Designing a nanobody against a helix-turn-helix type 11 domain from Enterococcus italicus

Target, the helix-turn-helix type 11 domain-containing protein (possibly one domain of it): MQELTIIEQSVLELIPRGGAVKRSASEIASLVGLERRDIQAVVNRLVKKGVPIVAKRDGRYIERGYYIATTEEERTKGLISLKRQQKDTEERIKLVEHADLKNWENNLKRAVSE
Starting nanobody, the first baseline: QVQLQESGGGLVQAGGSLRLSCAASGRTSSTLAMGWFRKAPGKEREFVAAISLISGSTYYADSVKGRFAFSRDNAKNTVYLQMNSLKPEDTAVYYCVASKRALFALTNEDRVDYWGQGTQVTVSS

This is the structural model for those sequences.
Amino acid sequence: MQELTIIEQSVLELIPRGGAVKRSASEIASLVGLERRDIQAVVNRLVKKGVPIVAKRDGRYIERGYYIATTEEERTKGLISLKRQQKDTEERIKLVEHADLKNWENNLKRAVSE
Amino acid sequence: QVQLQESGGGLVQAGGSLRLSCAASGRTSSTLAMGWFRKAPGKEREFVAAISLISGSTYYADSVKGRFAFSRDNAKNTVYLQMNSLKPEDTAVYYCVASKRALFALTNEDRVDYWGQGTQVTVSS
Repeated sequence: MQELTIIEQSVLELIPRGGAVKRSASEIASLVGLERRDIQAVVNRLVKKGVPIVAKRDGRYIERGYYIATTEEERTKGLISLKRQQKDTEERIKLVEHADLKNWENNLKRAVSE
Repeated sequence: QVQLQESGGGLVQAGGSLRLSCAASGRTSSTLAMGWFRKAPGKEREFVAAISLISGSTYYADSVKGRFAFSRDNAKNTVYLQMNSLKPEDTAVYYCVASKRALFALTNEDRVDYWGQGTQVTVSS
């Protein structure tokens, strides 16, 4: 078993297994005695240690929160939002990477009328 | 409310062993962690050990790691601290503690919800 800090162990124990029940970052923070942003950081560290934590961040409050994926379906479903963010980030990088450093401004001025 | 009753303190020679017990009673269903603090003369209270009532995972202060071992009864309302290889520096009043919060909360005495009365452990050289 990978070694966990006491904070990581405390947070991990509070994250439900399976997607039927989810626990919000705010609820976890209250139960551990940390701030909400600290929970996001701890979850990231747990993911780096191999814990398949996913989140639902939209919908009604009762539907939001973290859970640990226990099936391939849950893992795939839980990653949809992150995969969209990844694609958006890749596209932005490519757009800036291929932008015309010398002429970009000229390409924008043609639409103004006289 | 939760009541904590300690037992098992006493006098022991250096190198010896003691087993502390703590029984929790009352409204224990919302308690997520139990543990021990200690107060030595001239020192501030310090965290000793904690156990998660969710998973049974244990955590120890560096000063006792490898010498003290936590366990709990199947009923989950009683915890034990086995103290081996005792040193004069372990002399203190030991307090059973509990929290409505998870394990990490017990590392900070301000987040402790319930305190026992304390039991004296004296280690003679």

Helix-turn-helix domains are best known as DNA-binding folds. The site on this one is built mostly from helices, which supply I6, I7, Q9, S10, E13, L14, S30, L31 and V32, while E3, G33 and L34 come from loops. It is therefore a largely greasy surface with one prominent acid, E13, near its polar residues. Binder residues are numbered sequentially along the chain, not by an antibody scheme. The structures and the verdicts on binding are all computed, not measured; each verdict is a prediction resting on a modelled interface.

In the starting nanobody, two loops do the work. From CDR2, S52 and S55 hydrogen-bond to target E13, I54 packs against the same residue, S57 rests on Q9, and Y59 covers I6. From CDR3, F104 reaches into the greasy patch of I6, I7, V32 and L34, and its backbone hydrogen-bonds to S10. A102 sits on S10 and pairs backbone to backbone with L31, L103 touches I6, and R101 and R111 lie along L31 and G33. Each step below was compared with the baseline, meaning the best design so far.

Step 1 combined S52G + I54Y + R101Y + R111G. The set was a poorer predicted binder, and the baseline stayed. S52 and I54 had both engaged E13 from CDR2, while R101 packed on L31 and G33 and R111 hydrogen-bonded to the backbone of G33. The model reached no reliable placement for the variant, so its new contacts are unknown. Replacing R111 with glycine removed an entire side chain, which may have contributed, but four changes made together cannot be separated.

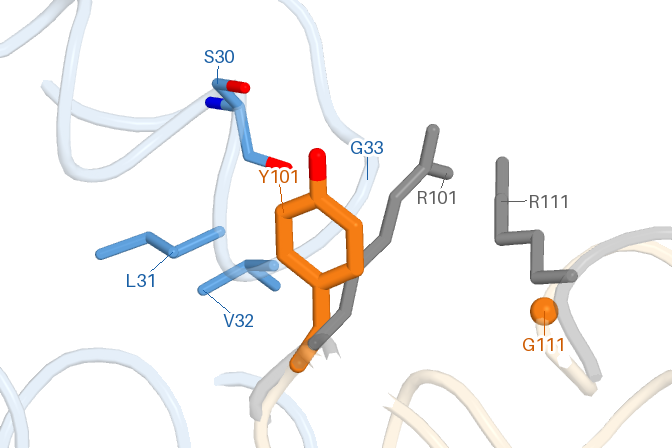
Close-up of R101Y and R111G laid onto the earlier design's pose, with the old side chains gray, the new ones orange, and target residues S30, L31, V32 and G33 blue. The close-ups each come from a single predicted structure, whose polar contacts are dashed; only those that persist from model to model count as bonds in the text.

Step 2 was the single substitution Y59Q in CDR2. It was predicted to weaken binding, so Y59 was kept. That tyrosine had packed on I6 of the target, and no dependable pose emerged with glutamine in its place. A likely reason is polarity: glutamine's amide is a poorer partner for an isoleucine than a large aromatic ring is.

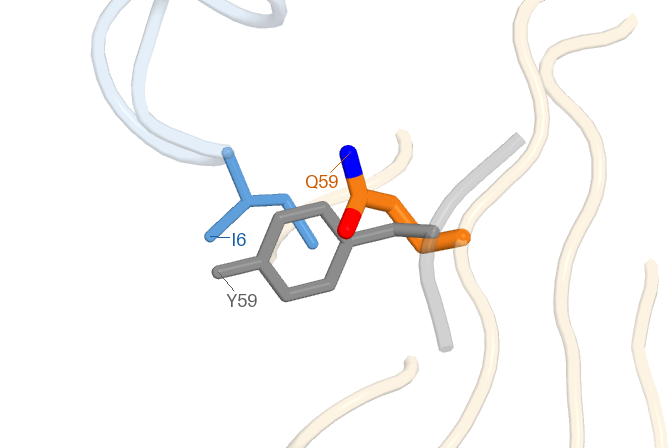
Close-up of Y59Q beside target residue I6.

Step 3 paired I54Y + S55N, neighbors in CDR2. The calculation disfavored the pair, and the baseline was unchanged. Both original residues had worked on E13, I54 by packing and S55 by packing and a hydrogen bond. Both replacements are larger or more polar than what they replaced, and perhaps this stretch had little room for the two together. The modelled position was too uncertain to show which one mattered.

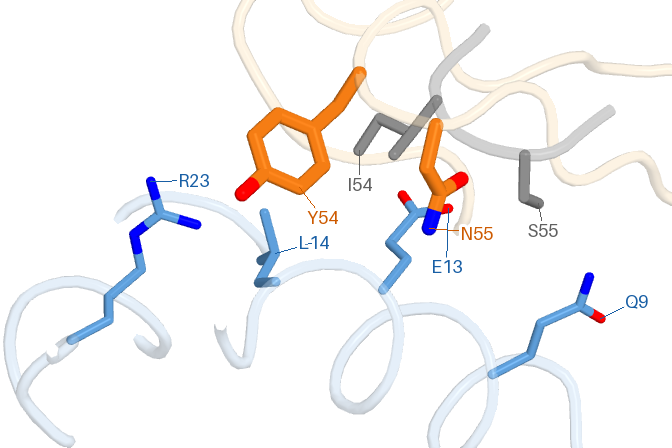
Close-up of I54Y and S55N with target residues Q9, E13, L14 and R23.

Step 4 paired A102Y + F104Y in CDR3. The result was a predicted binder about equal to the baseline, which was retained. Y102 gained a good deal over alanine: it packed on S10, E13, L14 and L31, hydrogen-bonded to E13, and kept the backbone pairing with L31. Y104 held I6, I7 and L34 and the backbone bond to S10, but gave up V32. Elsewhere S57 gained a hydrogen bond to E13, while S52 lost its own, S57 left Q9 and L103 left I6. These gains and losses may simply have offset one another.

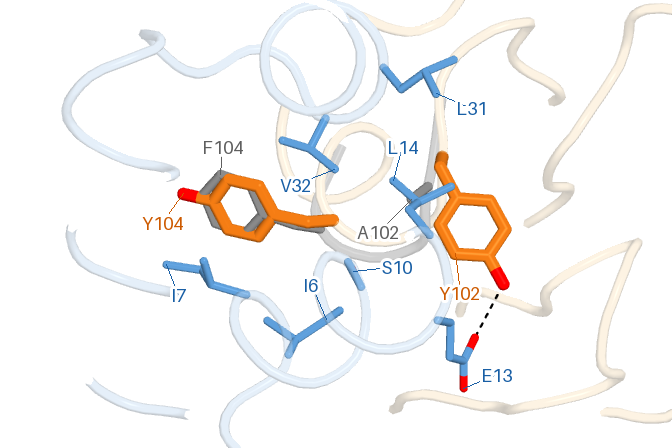
Close-up of A102Y and F104Y with target residues I6, I7, S10, E13, L14, L31 and V32.

Step 5 joined S55N in CDR2 to R101T in CDR3. Binding was predicted to weaken, and neither change was carried forward. S55 had bonded to and packed on E13, and R101 had lain across L31 and G33. Threonine is much shorter than arginine and probably could not cover the same ground, although the asparagine may share the blame. The model gave no trustworthy view of the new contacts.

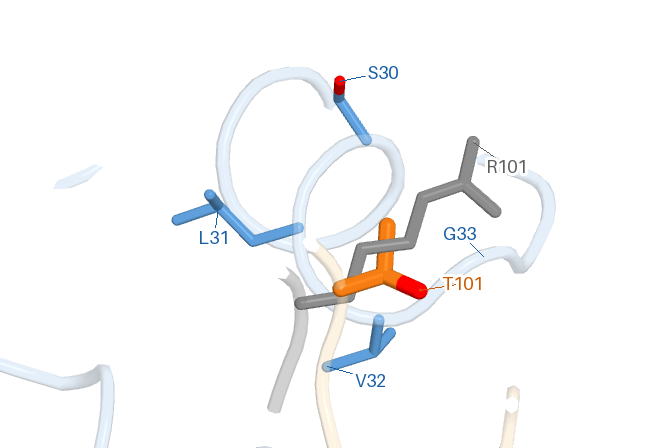
Close-up of R101T with target residues S30, L31, V32 and G33.

Step 6 was F104I alone. It was a poorer predicted binder, and F104 remained in the baseline. The phenylalanine had filled the patch formed by I6, I7, V32 and L34 while its backbone held S10. Isoleucine is just as greasy, so the likelier loss is the size and flatness of the aromatic ring. The variant's own pose could not be pinned down.

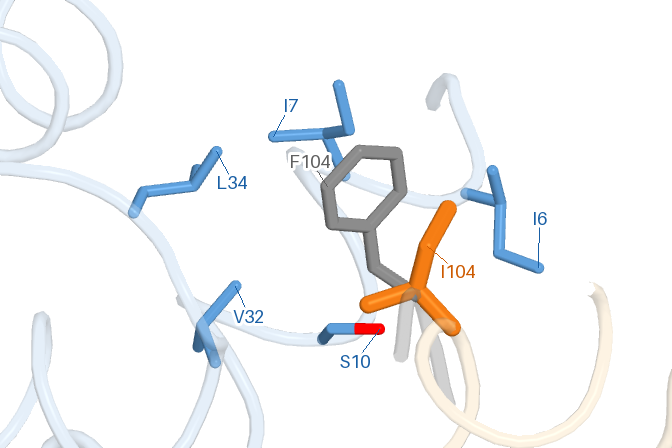
Close-up of F104I with target residues I6, I7, S10, V32 and L34.

Step 7 brought together A102Y + F104Y + R111K + V112I. The calculation favored this set by a large margin, and all four substitutions entered the baseline. Y102 and Y104 made much the same contacts as in step 4, including the hydrogen bond from Y102 to E13, and S57 again bonded to E13. A105 now packed on V32. Since the two tyrosines alone had made no difference, the gain depended on adding R111K and V112I, but the contacts do not explain how: K111 only grazed G33, and residue 112 had no steady target contact before or after.

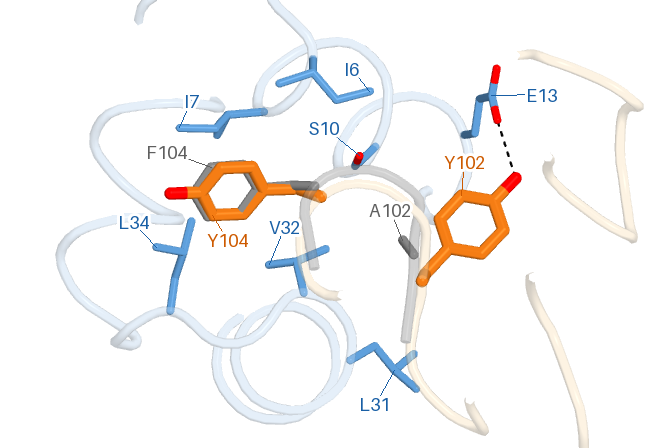
Close-up of A102Y and F104Y with target residues I6, I7, S10, E13, L31, V32 and L34.

Step 8 paired S55G + Y104H. The variant was predicted to bind far more weakly, leaving the baseline as it was. S55 had hydrogen-bonded to E13, and Y104 had packed on I6, I7 and L34. Histidine is aromatic but smaller and more polar than tyrosine, a plausible handicap in that greasy patch. Glycine also removed the serine side chain, and with no settled pose the two effects cannot be divided.

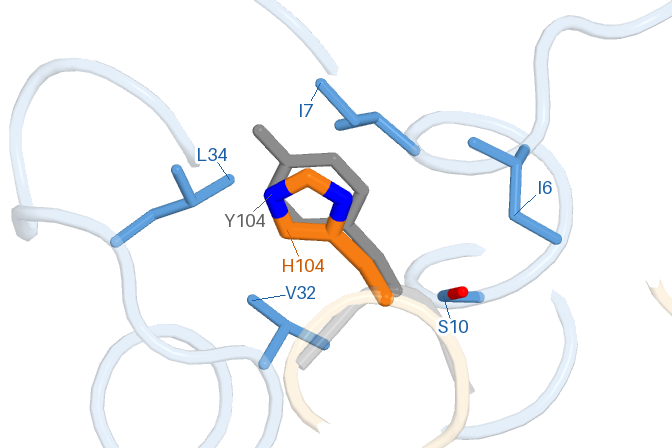
Close-up of Y104H with target residues I6, I7, S10, V32 and L34.

Step 9 paired Y102A + Y104L. It was a much poorer predicted binder, and both tyrosines stayed. Here the model did give contacts. L104 kept everything Y104 had made, whereas A102 retained only its backbone pairing with L31, losing S10, E13 and L14. S52, I54 and L103 regained contacts with E13 or I6, evidently without making up the deficit. The loss of a large side chain at 102 is the clearest visible change, though leucine's part was not tested separately.

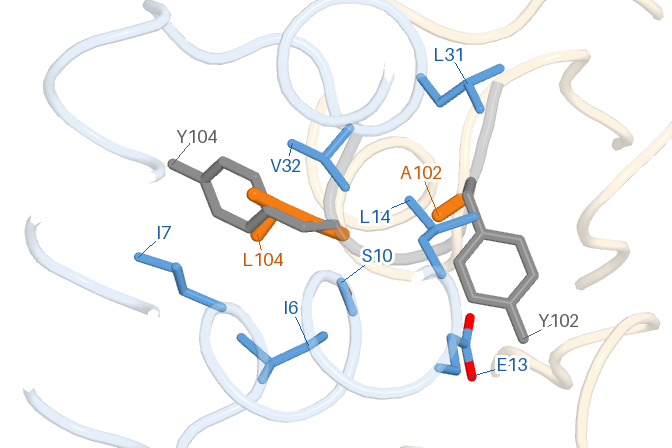
Close-up of Y102A and Y104L with target residues I6, I7, S10, E13, L14, L31 and V32.

Step 10 was S55Y alone. The calculation saw no real difference, so S55 stayed in the baseline. The serine's hydrogen bond to E13 was exchanged for tyrosine packing on the same residue. One kind of contact seems to have stood in for the other.

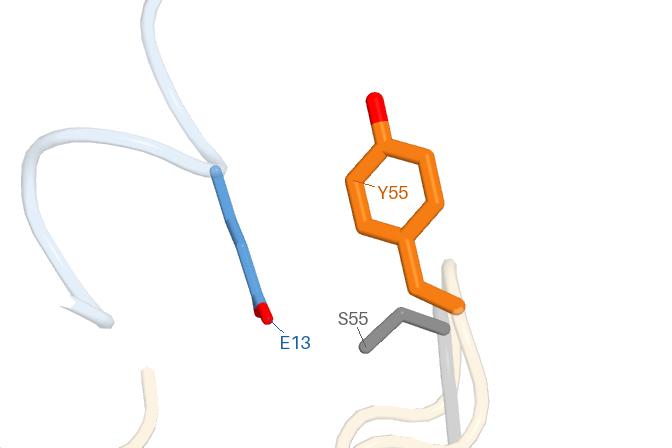
Close-up of S55Y beside target residue E13.

Step 11 changed four neighbors in CDR3: R101Q + Y102A + L103S + Y104V. Predicted binding fell sharply, and the baseline held. R101 had hydrogen-bonded to the backbone of S30 and packed on L31, Y102 had covered S10, E13 and L14, and Y104 had filled the I6, I7 and L34 patch; L103 had made only marginal contact. All four replacements are smaller, so lost bulk is a fair inference, but the shares are unknown and the pose was unreliable.

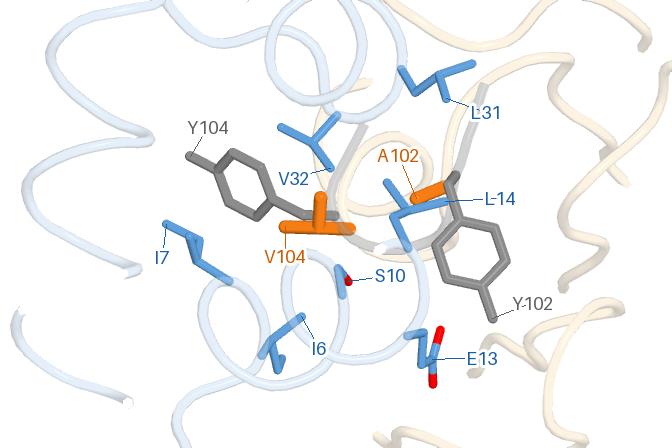
Close-up of Y102A and Y104V with target residues I6, I7, S10, E13, L14, L31 and V32.

Step 12 was Y102N alone. It was strongly disfavored by the calculation, and Y102 was kept. Asparagine still hydrogen-bonded to E13, kept the backbone pairing with L31, and even added a bond to the backbone of S10. What it lost was packing on E13 and L14. This suggests that the tyrosine's bulk matters at 102, and that polar contacts alone do not replace it.

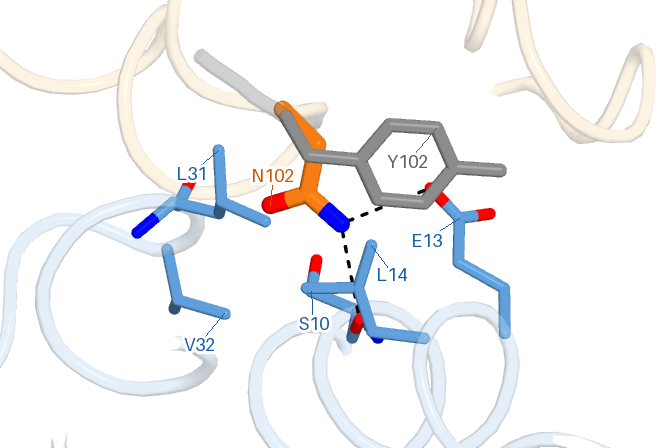
Close-up of Y102N with target residues S10, E13, L14, L31 and V32.

Step 13 was Y59E alone. The outcome was a far poorer predicted binder, and the baseline kept its tyrosine. Y59 had packed on I6, and glutamate would put a negative charge beside that greasy residue, a probable reason for the drop. No firm pose was available to check it.

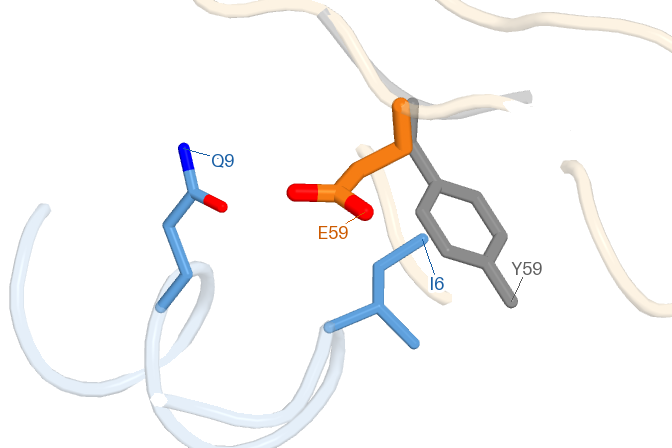
Close-up of Y59E with target residues I6 and Q9.

Step 14 paired Y102S + A105L in CDR3. Binding was predicted to weaken greatly, and neither substitution was adopted. Y102 had packed on S10, E13 and L14 and bonded to E13, while A105 had rested on V32. Serine is far smaller than tyrosine, which fits the loss, but leucine at 105 may also have been too bulky. The model did not commit to an arrangement that could decide between them.

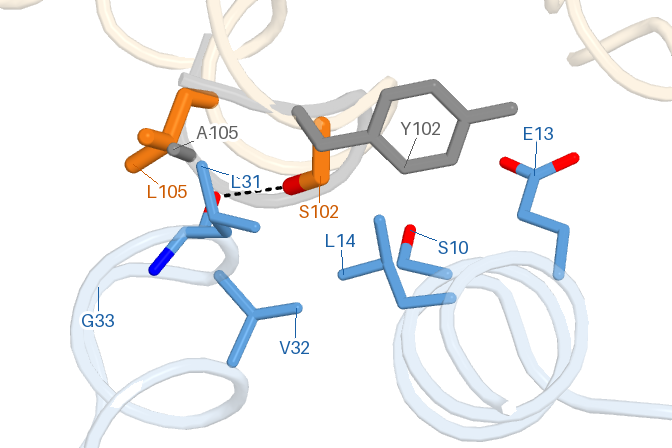
Close-up of Y102S and A105L with target residues S10, E13, L14, L31, V32 and G33.

Step 15 was Y59V alone. It was a better predicted binder than the baseline and replaced it. V59 still packed on I6, the backbone of T58 gained a hydrogen bond to Q9, and T107 also came to rest on I6. S55 lost its hydrogen bond to E13. Valine is smaller than tyrosine but wholly nonpolar, which suits an isoleucine partner.

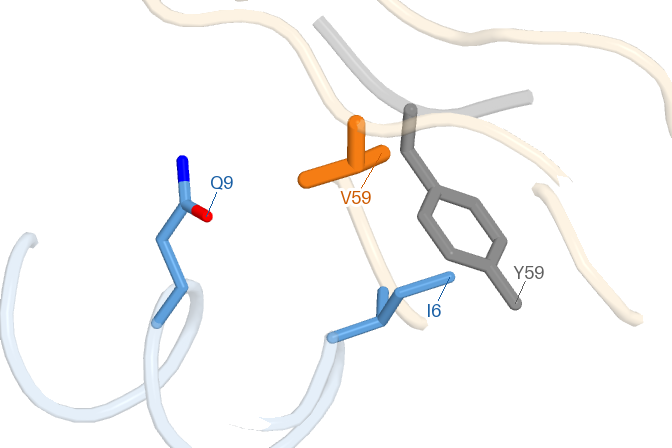
Close-up of Y59V with target residues I6 and Q9.

Step 16 combined M34I + S57R + V59Y + Y102A. The calculation disfavored it heavily, and the baseline was untouched. A102 kept S10 and the backbone pairing with L31 but lost E13 and L14. R57 traded its hydrogen bond to E13 for packing on Q9, Y59 still met I6, and residue 34 made no steady target contact either way. Several contacts to E13 reappeared from S52, I54 and S55. Losing the large side chain at 102 probably hurt, though the other changes may have added to it.

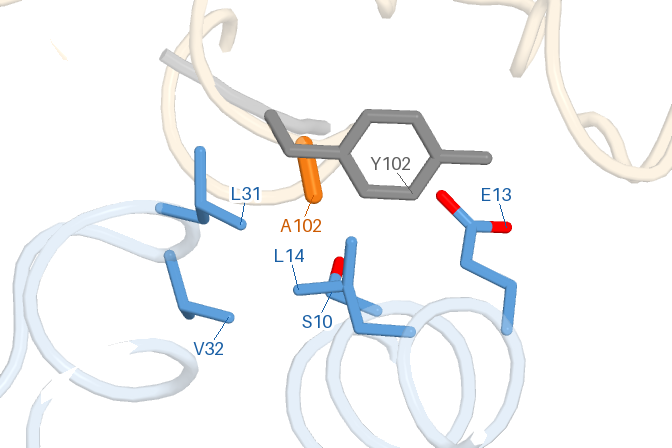
Close-up of Y102A with target residues S10, E13, L14, L31 and V32.

Step 17 paired S55Y + T58S in CDR2. The pair was predicted to strengthen binding, and both substitutions joined the baseline. Y55 packed on E13, which S55 had only just reached, and V59 added packing on Q9. S58 kept the backbone hydrogen bond to Q9 that T58 had made. A larger surface against E13 may have helped, but S55Y had been neutral in the earlier baseline and T58S was never tried alone, so the credit stays with the pair.

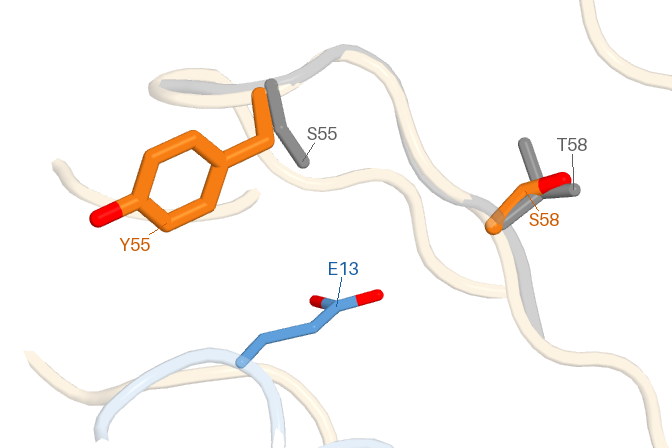
Close-up of S55Y and T58S beside target residue E13.

The design from step 17 was the best overall, and a far better predicted binder than the starting nanobody. It carries S55Y, T58S, Y59V, A102Y, F104Y, R111K and V112I. Its modelled interface is confident, and also includes a salt bridge from framework residue K65 to target E3.
Best design: QVQLQESGGGLVQAGGSLRLSCAASGRTSSTLAMGWFRKAPGKEREFVAAISLIYGSSVYADSVKGRFAFSRDNAKNTVYLQMNSLKPEDTAVYYCVASKRYLYALTNEDKIDYWGQGTQVTVSS

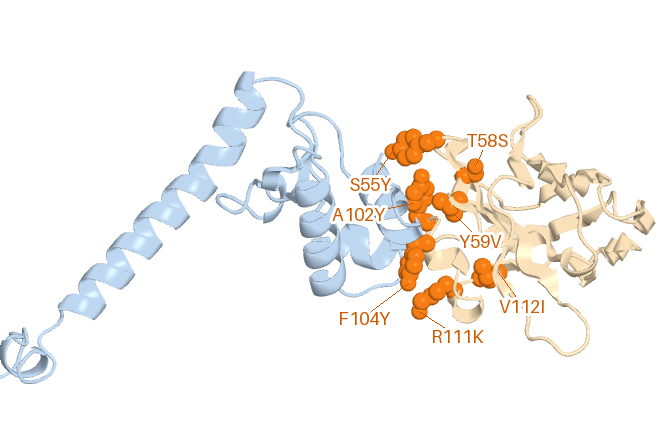
The whole final complex, with the target pale blue, the binder pale orange, and side chains that differ from the start shown as orange spheres.

What the predictions favor for this target is a CDR3 that fills the greasy patch and a CDR2 that supports it around I6, Q9 and E13. Position 102 wants a large aromatic side chain that can both pack and hydrogen-bond, as tyrosine does across S10, E13, L14 and L31. Asparagine there failed by itself, and alanine and serine appeared only in losing combinations. Yet tyrosine's value depended on its surroundings, since adding it with Y104 alone changed nothing. Position 104 favors a large aromatic, phenylalanine or tyrosine, against I6, I7, V32 and L34; isoleucine was worse alone, and histidine, leucine and valine lost in company. Position 59 should stay nonpolar or aromatic against I6: valine was best, while glutamine and especially glutamate should be avoided.

The rest is less certain. Tyrosine at 55 is tolerated against E13 and may help beside S58, while asparagine and glycine there were seen only in losing sets. Arginine at 101 is the safer choice, since tyrosine, threonine and glutamine all came with losses, though never alone. Lysine at 111, together with isoleucine at 112, accompanied the largest gain, for reasons the contacts leave open. Finally, counting contacts to E13 is a poor guide: several losing variants regained them while giving up the bulk of Y102.